Designing an antibody against methylated-DNA--[protein]-cysteine S-methyltransferase

The target is methylated-DNA--[protein]-cysteine S-methyltransferase: MNSMNLKGTKLQLKVWNYLKKIPKGKVKTYLEVAKAIGKPKAFRAVANAVGKNPYPTKIPCHRVIRSDGSLGGYSGKGGIQQKRRLLRSEKVFIK

The starting antibody Fv, numbered sequentially along each chain, is: VH: QVQLQESGPGLVKPSQTLSLTCSFSGFSPDSEIDEFGWIRQPSGKGLEWLAYIVQEDGTYYNPSLKSRLTISKDTSKNQVSLKITSVTAADTAVYFCARLDDDDDEYWGQGTLVTVSS VL: DIQMTQSTSSLSASVGDRVTITCRASQRIDGALAWYQQKPGKAVKLLIYYANSLQSGVPSRFSGSGSGTDYTLTISSLQQEDFATYFCQQMYNEPETFGQGTKLEIK

Folding the sequences together gives this model.
Amino acid sequence: MNSMNLKGTKLQLKVWNYLKKIPKGKVKTYLEVAKAIGKPKAFRAVANAVGKNPYPTKIPCHRVIRSDGSLGGYSGKGGIQQKRRLLRSEKVFIK
Amino acid sequence: QVQLQESGPGLVKPSQTLSLTCSFSGFSPDSEIDEFGWIRQPSGKGLEWLAYIVQEDGTYYNPSLKSRLTISKDTSKNQVSLKITSVTAADTAVYFCARLDDDDDEYWGQGTLVTVSS
Amino acid sequence: DIQMTQSTSSLSASVGDRVTITCRASQRIDGALAWYQQKPGKAVKLLIYYANSLQSGVPSRFSGSGSGTDYTLTISSLQQEDFATYFCQQMYNEPETFGQGTKLEIK
């Protein structure tokens, strides 16, 4: 596993490194990510960092969803429809 | 010491744009979390969040008001601003700004009353 | 939108009393709930986040509990400075709605 040459803010690096740990077939909410990185009240800042992910798919930002189970956004090529396809291919079914 | 101070026009006529400013000081320049928000409270009613600005450029708006709201931050002046276009009497409220800091501290200003009246 | 209901709009109590204030969500919010204190002419203060986590600098007589749709704020021994209006807020999904408030008054 090669280290990625990530550049970003301290918060962004914390978020992106956590996203790498989300297994295929699993999802986390923005609130859960905020809690996991020790910034439990900063879920909007976390969502901002997720959206600025420089390597979509390689860093699996598509595995982060809203608390109500809806998709949220996706900044990778293909937008929200591509996020839906990626999750379906991982056997995660979102309305 | 942490301080947030709202300022606004006091009185605005219907159909005009309401402009609010929050001046802030006493926050660490090294903060990982840089989030400000605007919340309002109509007289005798509950609180309603309006908008947040996070980090440099992340903006979040209450969906029911989104087309009328603009939030911005001027770091050189230590100010966060909110504009609400096309105001009506329903926009009469006390307006608060708030900040989330790295230490899980949430700070609110004391609020400023804005009345929308002919 | 998730509606937050505080069924009691005001309570009367005496210094030293144990007081509970309730908040109900229109759907499950899985503990994504905060409690705030508002006094006239003063800044609103966060007391509890994630249903039961005490904010730094808040006295330990305040506590939060609940799950699913039903949540409570408890003040174990009421002090003179605790007479205020208390709001809940859900942070489960947008818009992050507030309850209408419960005013705690001196008996």

Every complex described here is a computed model, and every binding outcome is a prediction rather than a measurement.

The first candidate swaps heavy Glu32 to Tyr and light Tyr92 to Ser, and is predicted to bind worse than the starting design. Heavy Glu32 forms salt bridges with target Lys14 and Lys39, while light Tyr92 hydrogen-bonds to target Ser67. The swaps remove a charge and a ring, but the new complex is too uncertain to interpret. The starting design remains the template, the best design so far and the base for further swaps.

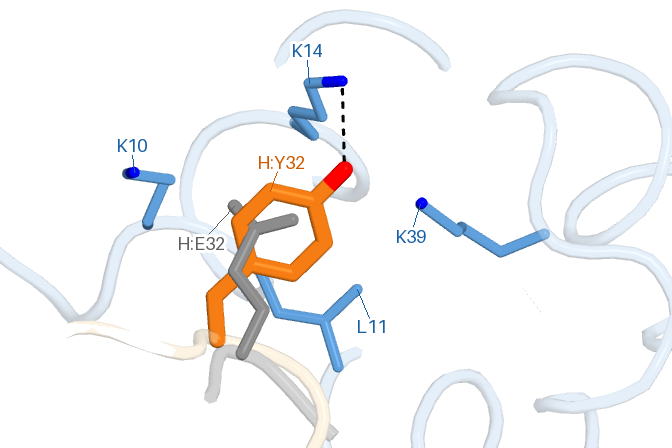
Heavy Glu32 to Tyr, with the old side chain in gray, the new one in orange, and target Lys10, Leu11, Lys14 and Lys39 in blue. Throughout, dashed lines are the polar contacts of just the one model drawn; the description keeps to bonds found in a majority of the models.

Next come heavy Tyr60 to Phe, light Tyr49 to Val and light Asn93 to Arg, a combination predicted to bind better. Without its hydroxyl, heavy Phe60 gives up backbone hydrogen bonds to target Arg44 and Asn48 and rests against Arg44 and Ala47. Light Val49 still meets target Pro40 and Lys41, and light Arg93 touches target Asp68 without the old hydrogen bond. These contacts don't explain the gain, but all three swaps enter the template.

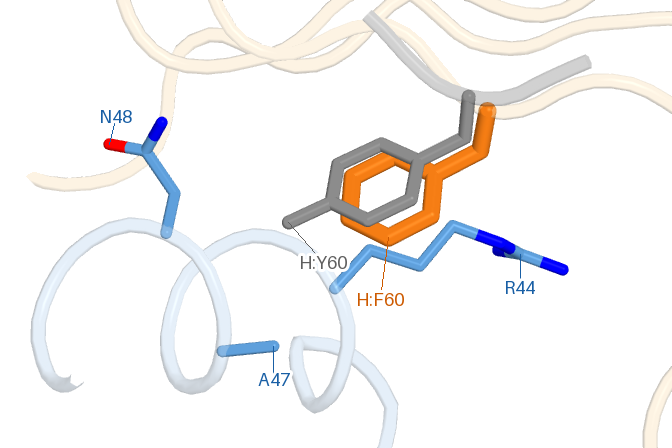
Heavy Tyr60 to Phe, beside target Arg44, Ala47 and Asn48.

With heavy Ile33 to Phe alone, the antibody is predicted to bind worse. Isoleucine nestles among target Leu11, Lys39 and Ala42. Phenylalanine loses Lys39, and the salt bridges from heavy Glu32 and Asp57 disappear too, suggesting that the bulkier ring disturbs the surrounding fit.

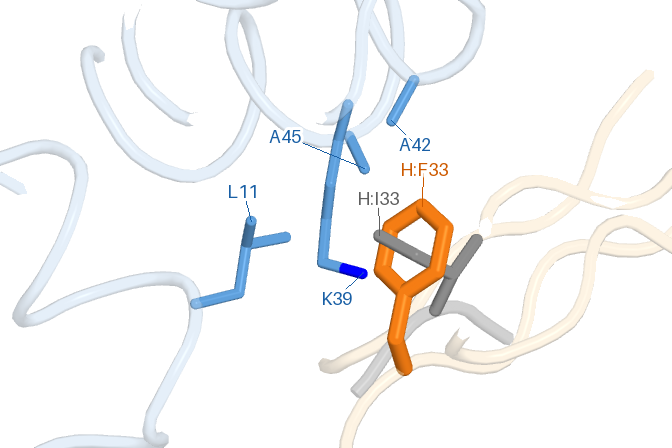
Heavy Ile33 to Phe, among target Leu11, Lys39, Ala42 and Ala45.

Swapping light Arg93 back to Asn gives a candidate predicted to bind better. Both side chains lie against target Asp68, so the contacts offer no clear reason, though arginine makes no salt bridge there despite its opposite charge. Light Asn93 is carried forward.

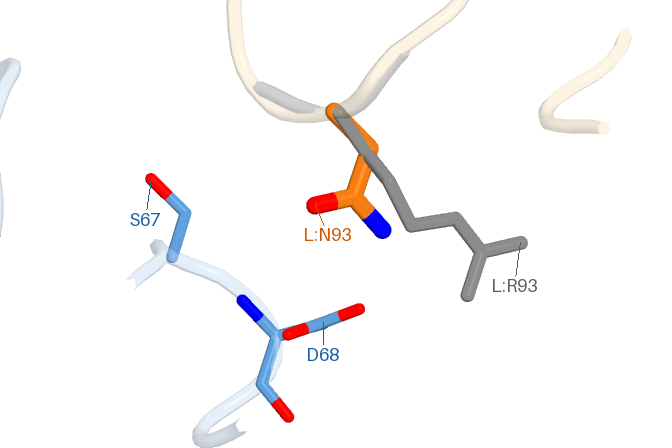
Light Arg93 to Asn, near target Ser67 and Asp68.

A candidate with heavy Glu35 to Ser, heavy Phe60 to Tyr and light Glu94 to Asp is predicted to bind about as well as the template. Target Arg44 loses its salt bridge with heavy Glu35 but gains one from light residue 94, which leaves target Arg66. Heavy Tyr60 also hydrogen-bonds to the Arg44 backbone. The gains and losses may cancel, and the template stands.

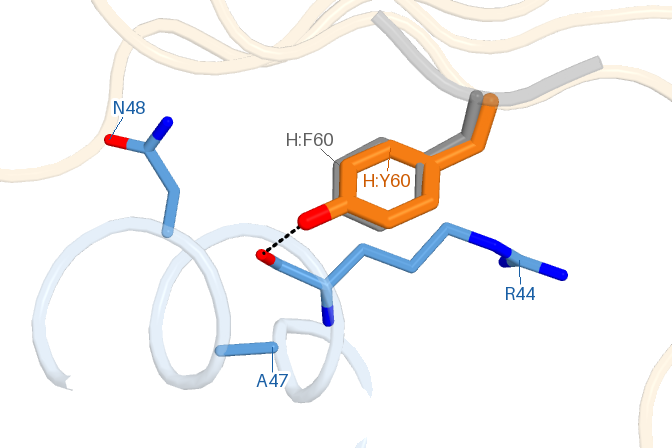
Heavy Phe60 to Tyr, with target Arg44, Ala47 and Asn48.

Combining heavy Tyr52 to Phe, heavy Asp104 to Leu and light Gln89 to Leu makes predicted binding worse. Heavy Phe52 stays against target Arg44, and light residue 89 only grazes target Lys41 either way. The clearest change is in CDR-H3, where heavy Asp104 touches target Pro40 and hydrogen-bonds to the Lys41 backbone. Leucine's side chain cannot form that bond and finds no lasting partner.

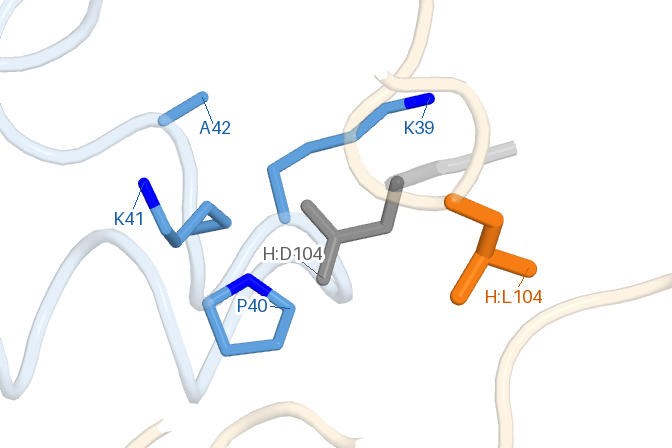
Heavy Asp104 to Leu, near target Lys39, Pro40, Lys41 and Ala42.

Heavy Phe60 to Tyr, now by itself, leaves predicted binding about the same. Tyrosine trades contact with target Ala47 for a hydrogen bond to the Arg44 backbone. Both rings lean on Arg44, so the hydroxyl seems to add little overall. The template keeps phenylalanine.

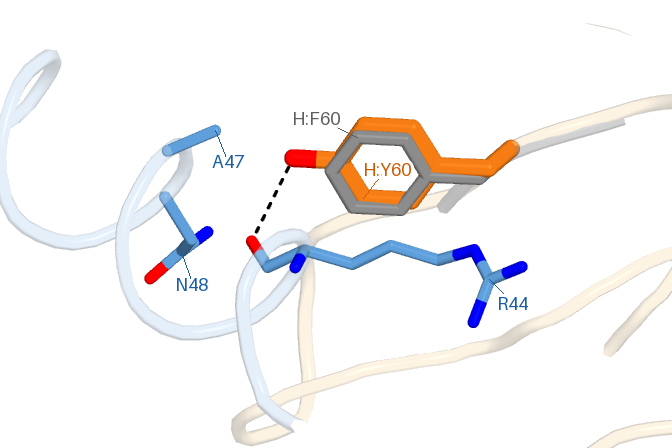
Heavy Phe60 to Tyr, alongside target Arg44, Ala47 and Asn48.

The candidate carrying heavy Ile33 to Tyr is predicted to bind worse. Tyrosine reaches the same target residues as isoleucine: Leu11, Lys39 and Ala42. Elsewhere, however, heavy Glu32 sits less closely against target Lys39, light Met91 leaves target Lys41, and light Glu94 loses its salt bridge to target Arg66. Making room for the ring may shift the interface.

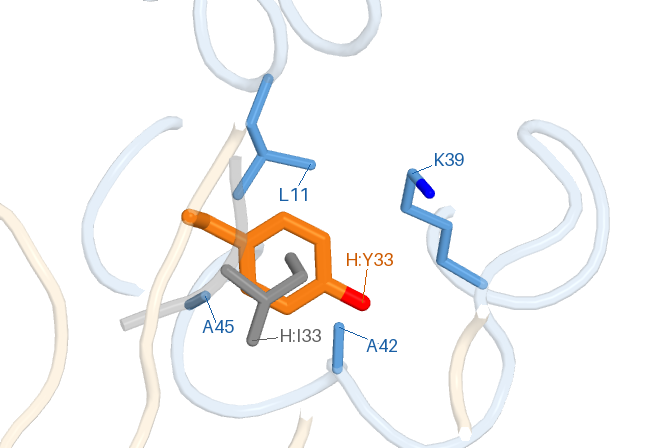
Heavy Ile33 to Tyr, among target Leu11, Lys39, Ala42 and Ala45.

Two swaps in CDR-H2, heavy Tyr52 to Trp and heavy Asp57 to Trp, yield an antibody predicted to bind worse. Heavy Trp52 preserves the contact with target Arg44, but heavy Trp57 offers nothing stable in place of aspartate's salt bridge to target Lys52. That lost charge pair is a plausible cost.

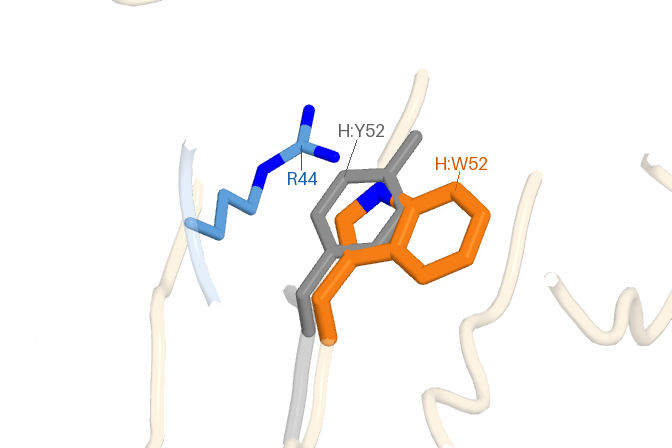
Heavy Tyr52 to Trp, beside target Arg44.

With heavy Phe60 to Lys and heavy Asp104 to Gly, the candidate is predicted to bind much worse. Lysine loses the ring's hold on target Arg44 and Ala47, perhaps repelled by the arginine. Glycine gives up target Pro40 and the hydrogen bond to Lys41, which it now only brushes. Both swaps also make the antibody less negative opposite a positively charged surface.

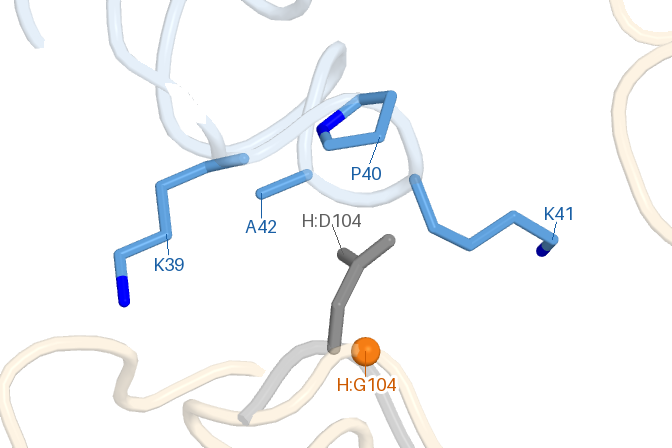
Heavy Asp104 to Gly, near target Lys39, Pro40, Lys41 and Ala42.

The next candidate swaps light Val49 to Tyr and light Tyr50 to Pro, and is predicted to bind better. In the template, the framework valine reaches only target Lys41, whereas tyrosine also covers Pro40 and hydrogen-bonds to its backbone. Next door in CDR-L2, proline drops the old ring's contacts with target Leu31 and Lys35 and just skims Pro40. A smaller neighbor may let light Tyr49 settle more favorably. Both swaps join the template.

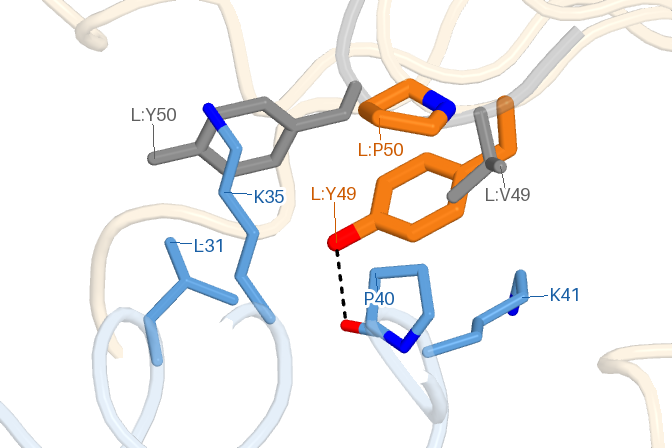
Light Val49 to Tyr and light Tyr50 to Pro, with target Leu31, Lys35, Pro40 and Lys41.

Pairing heavy Phe60 to Ile with heavy Asp103 to Gly makes predicted binding much worse. Isoleucine still touches target Arg44, and glycine loses only a glancing contact with target Lys39, so the direct contacts explain little. A flat ring may suit the arginine better, or glycine may loosen CDR-H3.

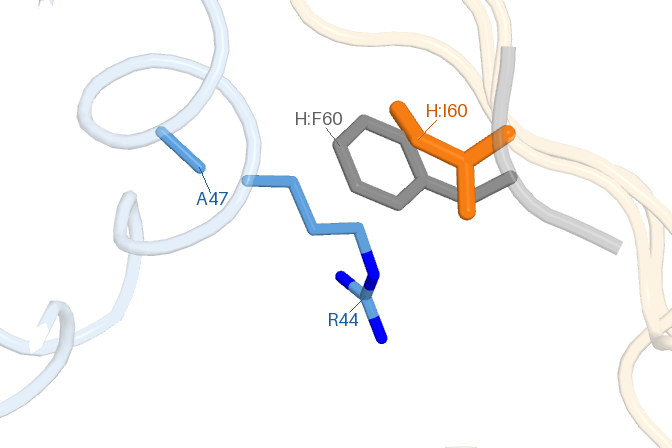
Heavy Phe60 to Ile, beside target Arg44 and Ala47.

After heavy Asp104 to Tyr and light Tyr49 to Trp, the antibody is predicted to bind far worse. The old side chains both lie against target Pro40 and Lys41 and hydrogen-bond to that stretch of backbone. Enlarging both could crowd the loop, but the candidate cannot be placed reliably on the target.

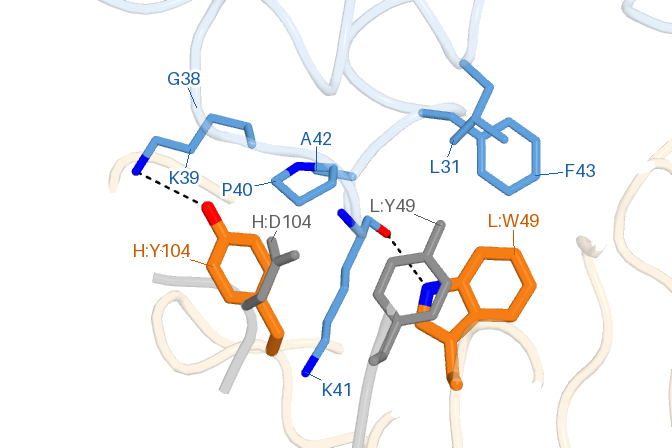
Heavy Asp104 to Tyr and light Tyr49 to Trp, around target Lys39, Pro40, Lys41 and Ala42.

Heavy Phe60 to Lys, heavy Glu106 to Leu and light Met91 to Ile produce a candidate predicted to bind much worse. Heavy Lys60 lets go of target Arg44, and heavy Leu106 cannot keep glutamate's salt bridge to target Lys41, although heavy Asp104 picks one up. Light Ile91 still meets target Phe43, so the visible losses lie in the heavy chain.

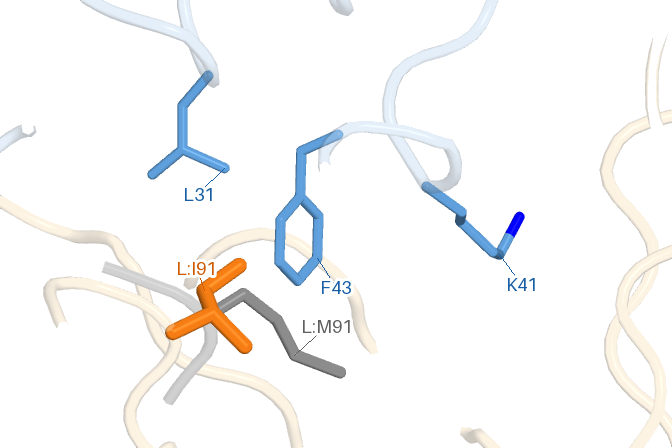
Light Met91 to Ile, with target Leu31, Lys41 and Phe43.

Another candidate combines heavy Glu32 to Asp, heavy Phe60 to Tyr and light Met91 to Ile, and is predicted to bind far worse. Heavy Tyr60 adds backbone hydrogen bonds to target Arg44 and Asn48, and light Ile91 stays against target Phe43. Heavy Asp32 bonds to the backbone of target Leu11 but loses the salt bridges to Lys14 and Lys39. One carbon shorter than glutamate, it may have the charge without the reach.

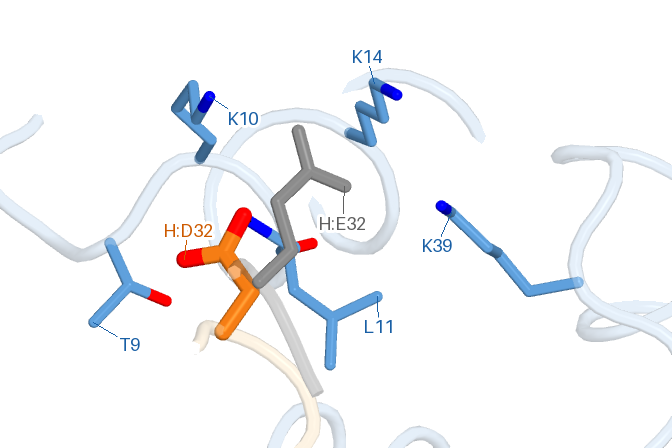
Heavy Glu32 to Asp, near target Lys10, Leu11, Lys14 and Lys39.

With heavy Phe60 to Lys, heavy Asp104 to Gly and light Tyr92 to Phe, predicted binding is much worse. Heavy Lys60 disengages from target Arg44, as does heavy Gly104 from target Lys39, Pro40 and Lys41. Light Phe92 still bonds to target Ser67 through its own backbone, but the side-chain hydrogen bond goes with the hydroxyl. Any of these losses could contribute.

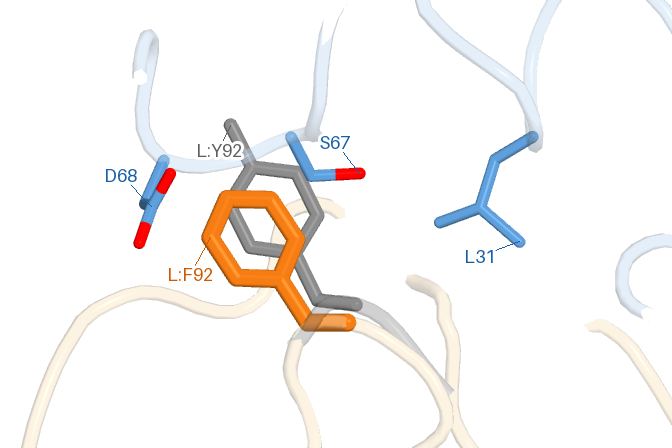
Light Tyr92 to Phe, with target Leu31, Ser67 and Asp68.

Swapping heavy Phe60 to Leu, heavy Asp103 to Arg and light Tyr49 to Ala gives an antibody predicted to bind much worse. Leucine remains against target Arg44, while heavy Arg103 loses a faint contact with the like-charged target Lys39. Alanine keeps target Lys41 but surrenders Pro40 and its hydrogen bond, probably leaving that loop less well held.

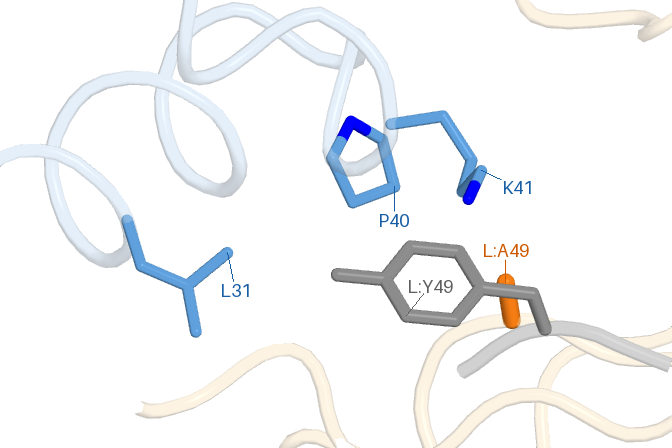
Light Tyr49 to Ala, near target Leu31, Pro40 and Lys41.

With the single swap heavy Ile33 to Leu, the candidate is predicted to bind worse. Leucine retains target Leu11 but loses Lys39 and Ala42. The two side chains are the same size and branch differently, which suggests that shape matters here.

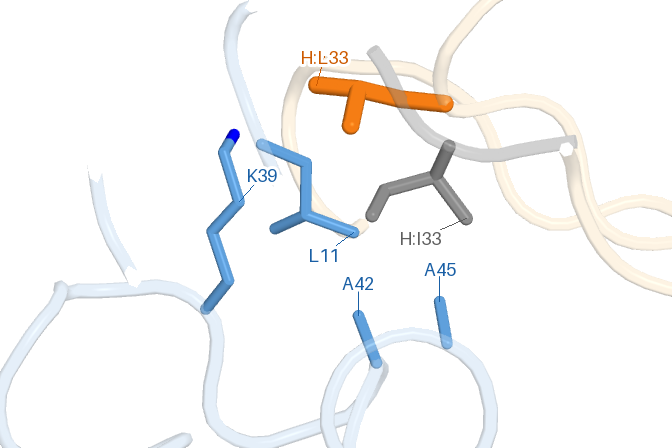
Heavy Ile33 to Leu, among target Leu11, Lys39, Ala42 and Ala45.

The best design overall is the template that took in light Val49 to Tyr and light Tyr50 to Pro: VH: QVQLQESGPGLVKPSQTLSLTCSFSGFSPDSEIDEFGWIRQPSGKGLEWLAYIVQEDGTFYNPSLKSRLTISKDTSKNQVSLKITSVTAADTAVYFCARLDDDDDEYWGQGTLVTVSS VL: DIQMTQSTSSLSASVGDRVTITCRASQRIDGALAWYQQKPGKAVKLLIYPANSLQSGVPSRFSGSGSGTDYTLTISSLQQEDFATYFCQQMYNEPETFGQGTKLEIK

It is predicted to bind far better than the start, with a confidently modeled interface. Because light residues 49 and 93 return to their original identities, it differs only by heavy Tyr60 to Phe and light Tyr50 to Pro.

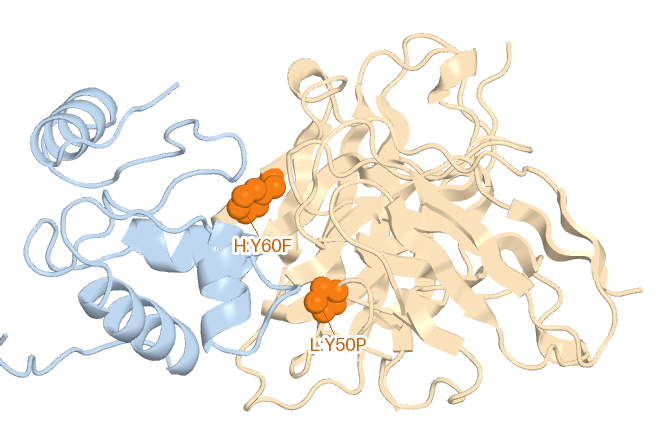
The whole final complex, with the target in pale blue, the antibody in pale orange, and side chains that differ from the start as orange spheres.

Against this positively charged site, the predictions favor well-placed acidic side chains. Heavy Glu32 reaches target Lys14 and Lys39, heavy Asp57 meets target Lys52, heavy Glu106 pairs with target Lys41, and heavy Glu35 and light Glu96 share target Arg44. Around target Pro40 and Lys41, they favor hydrogen bonds from heavy Asp104 and light Tyr49, with light Pro50 alongside. Light Met91 against target Phe43 and light Tyr92 at target Ser67 extend the interface.

The clearest preference is isoleucine at heavy 33, where Phe, Tyr and Leu each lower predicted binding on their own. Asparagine likewise beats arginine at light 93, while heavy 60 accepts either Phe or Tyr against target Arg44. The predictions disfavor candidates that lose that ring, shorten heavy Glu32, replace heavy Asp103 or Asp104, or add positive charge to the heavy loops, though those swaps always come with others and their individual costs remain uncertain.